# Designing a nanobody against an abasic site processing protein

The site on this Rhodanobacteraceae abasic site processing protein posed a problem of mixed chemistry. Its strands, loops and helices set hydrophobic side chains among acidic and basic ones, so a binder had to cover nonpolar surface without stranding polar groups away from water.

Target sequence: MCGRFTGDKSPRQWARVLGVAVDPATLAKLADLPSGPRYNVPPGTRTWIAASAPDGGIAFDEWLWAFPTSHGNRINVRSETAHRVPEYREHFDRHRCVVLATGFYEPAGEKSARNRPWYYFTPSDHAPLFLGGIIKPDGFAILTRAPVEPVASVHDRSPVMVPVGNVVSWLDPEVAGTDALEQFAPVDHDRGLQGWRVGDGAKRPGNDDATLIEPIDAGDSDGRLLP

Starting nanobody: QVQLQESGGGLVQAGGSLRLSCAASGNIFSFGFLGWYRQAPGKEREFVAAILFGRYIDYADSVKGRFTISRDNAKNTVYLQMNSLKPEDTAVYYCASGQRRYWGQGTQVTVSS

All structures and effects on binding came from computation, with nothing measured experimentally. Numbering is sequential along each chain, without an antibody scheme.

Initially, the binder's CDR2 lay across target W63, I135 and P137, its CDR1 backbone hydrogen-bonded to target K29 and D61, and CDR3 reached target R46 and D138. Each step modified the best design so far, called the reference.

1. R55S + D58E, both in CDR2, scored above the starting design and became the reference. Binder R55 had hydrogen-bonded to target S52 and the A53 backbone while resting against P173; serine only grazed target S52 and P54. Glutamate at 58 kept aspartate's contact with target P137. These contacts did not explain the gain.

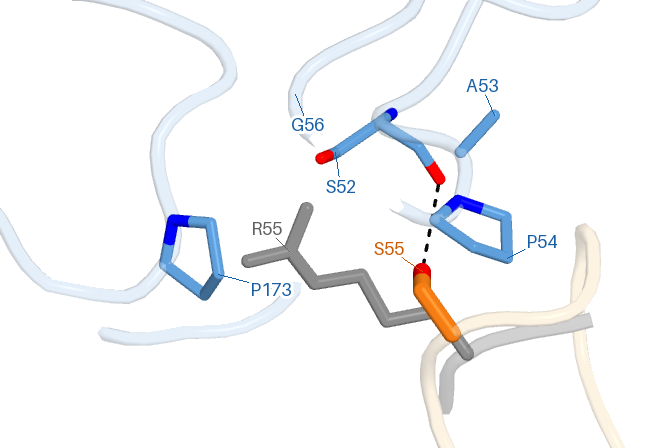
R55S, with the old side chain gray, the new one orange, and target residues including S52, A53 and P173 blue. These views use one predicted model apiece and draw its polar contacts as dashes; the description keeps to bonds found in a majority of the models.

2. S55R increased predicted affinity and was carried forward. Arginine recovered its hydrogen bonds to target S52 and A53 and lay along P54 and P173, while binder E58 gained a hydrogen bond to target H91. The long side chain probably covered surface that serine could not reach. The reference now differed from the start only by D58E, which isolated that change as favorable.

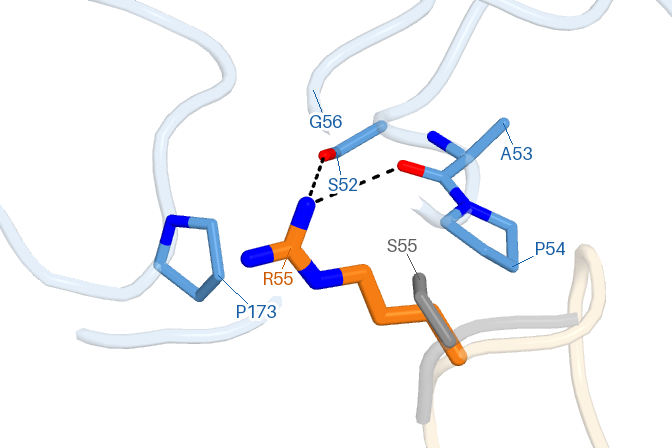
S55R beside target S52, A53, P54 and P173.

3. L52I + F53Y in CDR2 made the design far less likely to bind, by the model, and was discarded. Binder L52 had touched target W63 and P137, while F53 occupied a largely nonpolar patch including target I49, A51, A59, W63 and I135. The variant could not be placed reliably. Burying a tyrosine hydroxyl might have been costly, but this step could not separate the changes.

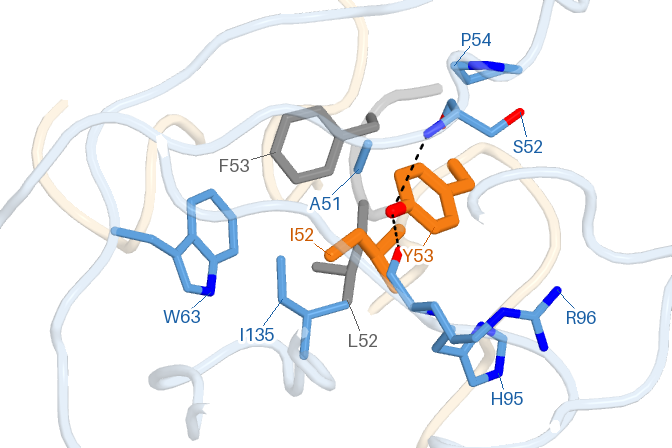
L52I + F53Y near target A51, W63 and I135.

4. With S30R + R55K, predicted affinity decreased sharply, and the reference stood. In CDR1, position 30 traded its backbone hydrogen bond to target K29 for a salt bridge with target D23. Lysine at 55 still bonded to target S52 but lost the A53 backbone, which arginine's broader guanidinium group may have been better shaped to reach. Either change could have been responsible.

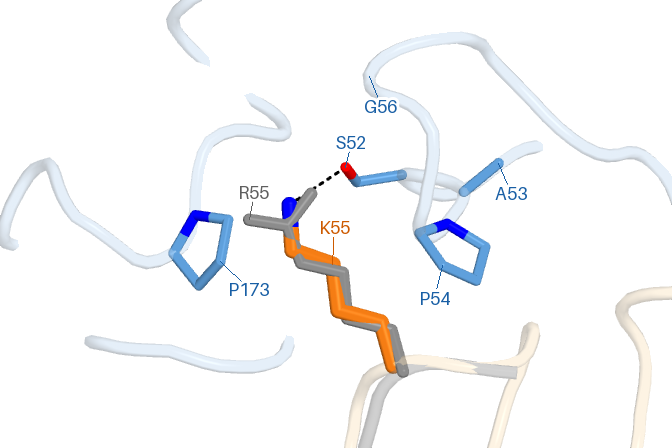
R55K beside target S52, A53, P54 and P173.

5. Y56M + E58F in CDR2 scored above the reference and replaced it. Methionine retained tyrosine's contacts with target H95 and I135 but left S52 and P173. Phenylalanine gave up glutamate's hydrogen bonds to target H91 and H95, instead settling against both histidines, K136 and P137. Binder L52 also reached target I135, while binder R100 lost its salt bridge to target D138. Broader nonpolar packing plausibly outweighed the lost polar bonds, although the credit belonged to the pair.

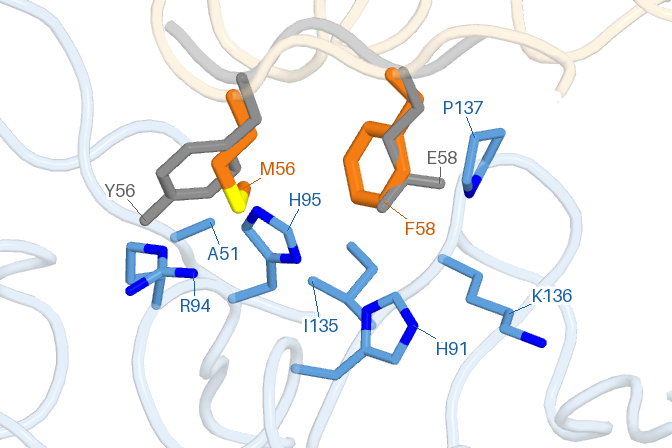
Y56M + E58F with target H91, H95, I135, K136 and P137.

6. F31K + G54I scored far below the new reference and was dropped. In CDR1, F31 had only brushed target D61, and lysine found no lasting partner. In CDR2, I54 met target S52, A53 and P54 and formed a main-chain hydrogen bond with S52. However, binder S30 and R55 lost their hydrogen bonds to target K29 and S52, respectively. Replacing flexible glycine with a branched residue may have strained the loop, though F31K could also have contributed.

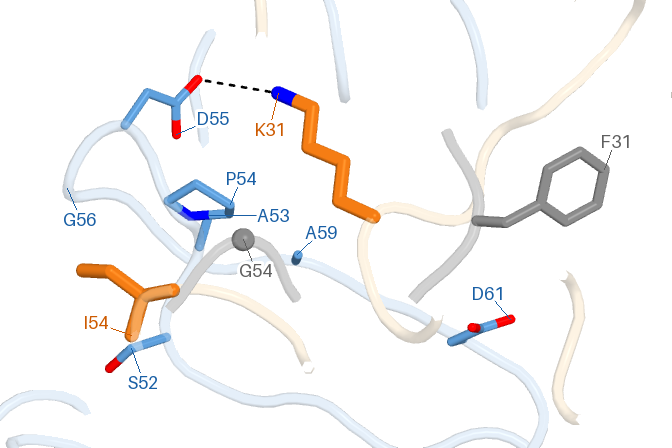
F31K + G54I near target S52, A53, P54 and D61.

7. L52T alone greatly decreased predicted affinity and was rejected. Leucine had spanned target W63, I135 and P137; the smaller, polar threonine kept W63 and hydrogen-bonded to target D61. The nanobody shifted, losing the CDR1 backbone bonds and the contact between binder F53 and target I49. Leucine's hydrophobic reach apparently helped hold the whole interface in register.

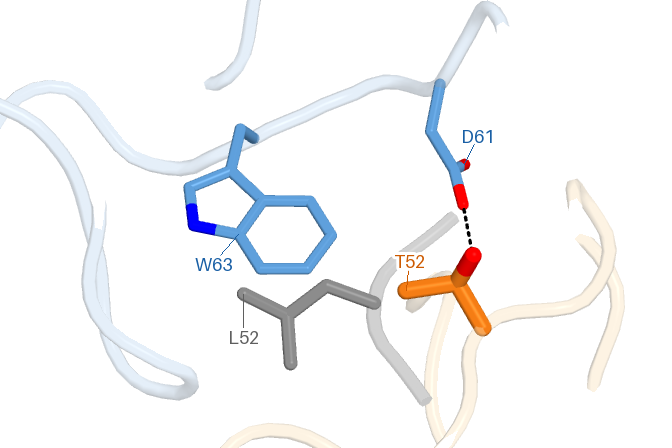
L52T near target D61 and W63, with the old binder laid onto the new pose.

8. L52I left predicted affinity essentially unchanged, so leucine stayed. Isoleucine likewise touched target W63, I135 and P137, and binder R100 regained its salt bridge to target D138. Since isoleucine branches as threonine does, the trouble in step 7 was probably polarity or size. The result also pointed toward F53Y as the liability in step 3, although the surrounding sequence had since changed.

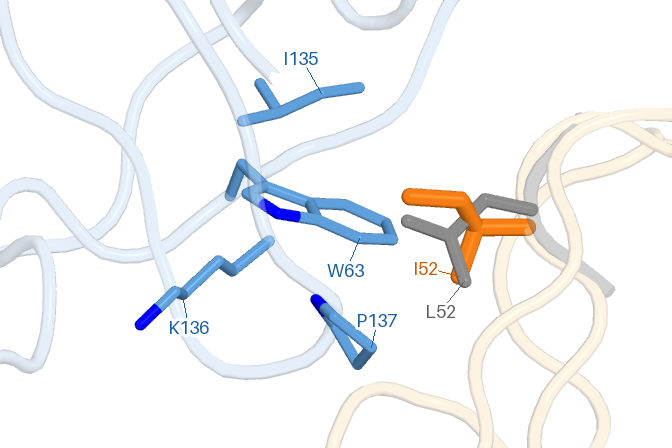
L52I against target W63, I135 and P137.

9. R55H scored about level with the reference and was not adopted. Histidine hydrogen-bonded to target S52, including its backbone, and lay against A53 and P54 in place of P173. Elsewhere, binder R101 gained a salt bridge to target E62, and binder L52 lost target I135. A polar ring that could both bond and pack seemed an adequate substitute for arginine.

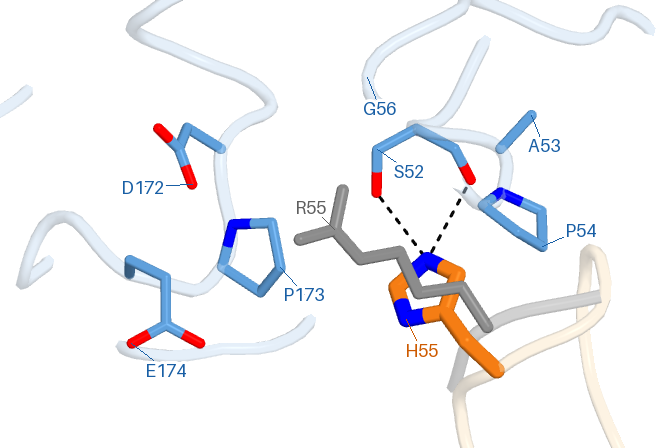
R55H beside target S52, A53, P54 and P173.

10. After G54Y + F58H, the model judged binding far less likely, and neither change was kept. Binder G54 had just skimmed target P54, while F58 had covered target H91, H95, K136 and P137. No dependable arrangement emerged to explain the loss. As in step 6, a bulky replacement for glycine was suspect, but so was the more polar ring at 58.

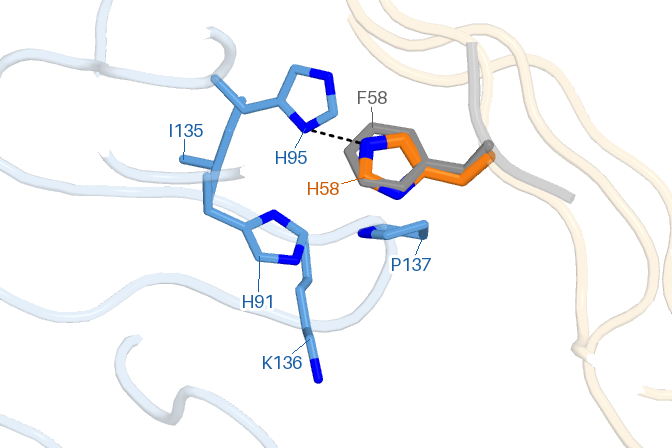
F58H near target H91, H95, K136 and P137.

11. G32A in CDR1 decreased predicted affinity, so glycine remained. Its backbone hydrogen bond to target D61 gave way to simple contact, and binder S30 lost its bond to target K29. In CDR3, Q99 exchanged a bond to the target's P137 backbone for one to the E62 backbone. Even a methyl group appeared enough to disturb the close approach of CDR1.

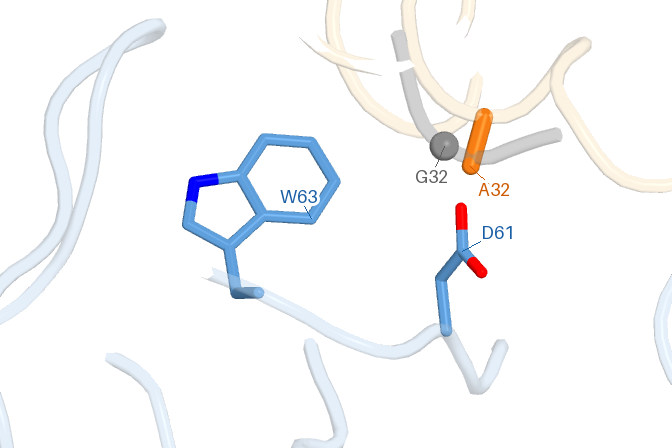
G32A beside target D61 and W63.

12. S30T + F33V, both in CDR1, scored below the reference and was set aside. Threonine lost the backbone bond to target K29, and valine touched only target W63 where phenylalanine had also reached P137. New polar links, from binder I57 to target H95 and binder K64 to target E90, evidently did not compensate. Either CDR1 loss could have mattered.

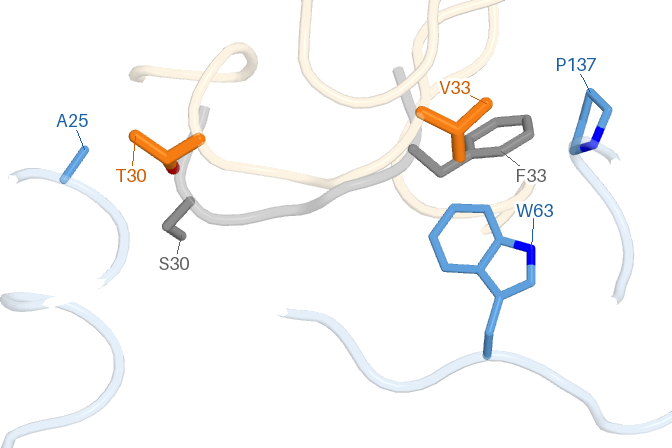
S30T + F33V with target A25, W63 and P137.

13. Predicted affinity decreased steeply with A50E + F53G in CDR2, leaving the reference in place. The model found no trustworthy placement for this variant. Glycine removed the ring that had covered the nonpolar patch around target I49, F60 and W63, while glutamate introduced a charge where alanine had lightly touched target P137. Both were plausible penalties, and neither was isolated.

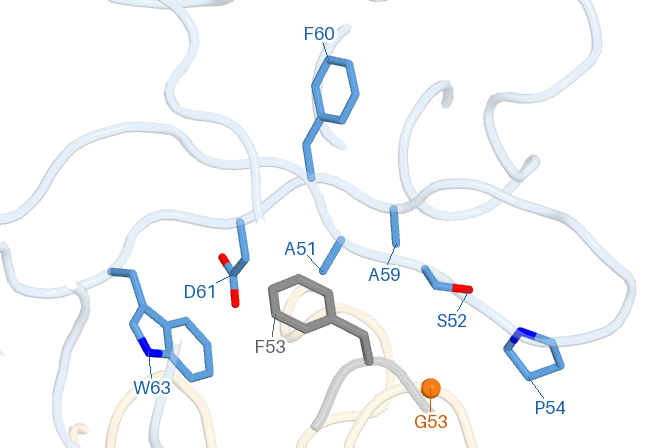
F53G near target A51, A59, F60 and W63, with the variant laid onto the earlier design's pose.

14. R55S + F58D was much less likely to bind, by the model, and was discarded. Serine kept only a glancing contact with target S52, aspartate retained just target P137, and binder S30 lost its bond to target K29. Serine had already proved less favorable than arginine in step 2; uncovering target H91, H95 and K136 probably added to the cost.

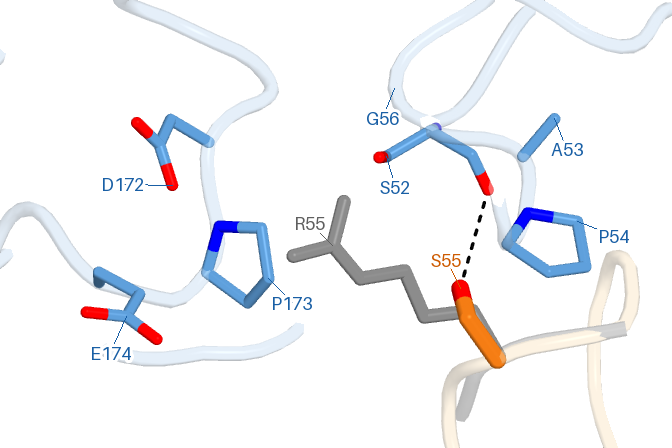
R55S beside target S52, P54 and P173.

15. G32E + F58Y scored below the reference and was not retained. Glutamate preserved the backbone bond to target D61 but pressed against that acidic residue and target A59. Tyrosine kept phenylalanine's contacts and added hydrogen bonds to target H91, H95 and the I135 backbone. Meanwhile, binder S30 lost its bond to target K29, and binder L52 lost target I135. Repulsion between the acids or the cost of burying a hydroxyl may have outweighed the added bonds.

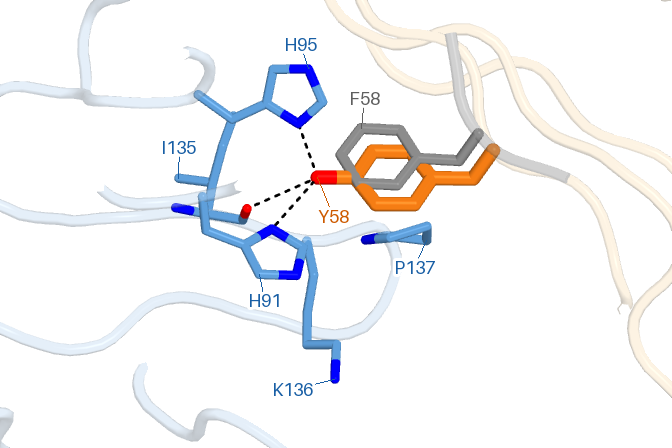
F58Y with target H91, H95, I135 and P137.

The best design was the reference from step 5, which differed from the start by Y56M + D58F. It scored far above the starting nanobody, and its interface was predicted with confidence.

Final sequence: QVQLQESGGGLVQAGGSLRLSCAASGNIFSFGFLGWYRQAPGKEREFVAAILFGRMIFYADSVKGRFTISRDNAKNTVYLQMNSLKPEDTAVYYCASGQRRYWGQGTQVTVSS

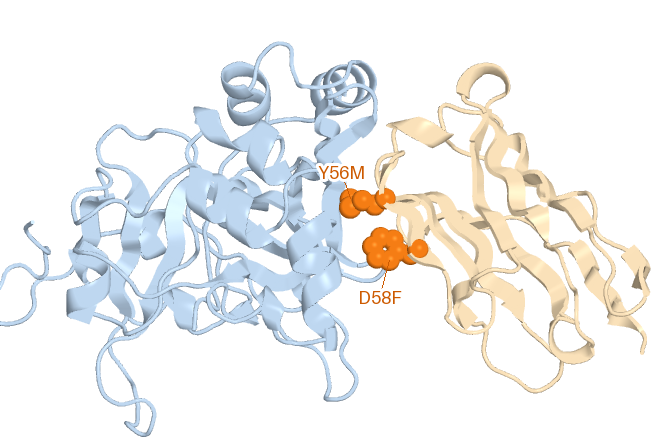
The final complex, with the target pale blue, the binder pale orange and side chains differing from the start as orange spheres.

The predictions favored a hydrophobic CDR2 at the center of this interface. That meant binder F53 on the patch around target I49 and W63, leucine or isoleucine at 52 across target W63, I135 and P137, and binder M56 paired with F58 around target H95. At the edge, binder position 55 suited arginine or histidine, each able to pack and hydrogen-bond to target S52. In support, binder S30 and G32 made backbone bonds to target K29 and D61, binder F33 covered target W63 and P137, and binder Q99, never varied, bonded to target R46 and the P137 and D138 backbone.

The clearest things to avoid were small polar residues at binder positions 52 and 55, and even alanine's added bulk at 32. Paired changes also argued, less directly, against replacing binder S30, F53 or G54, or making F58 more polar. Extra hydrogen bonds did not reliably increase predicted affinity, particularly when the CDR1 backbone bonds were lost along the way.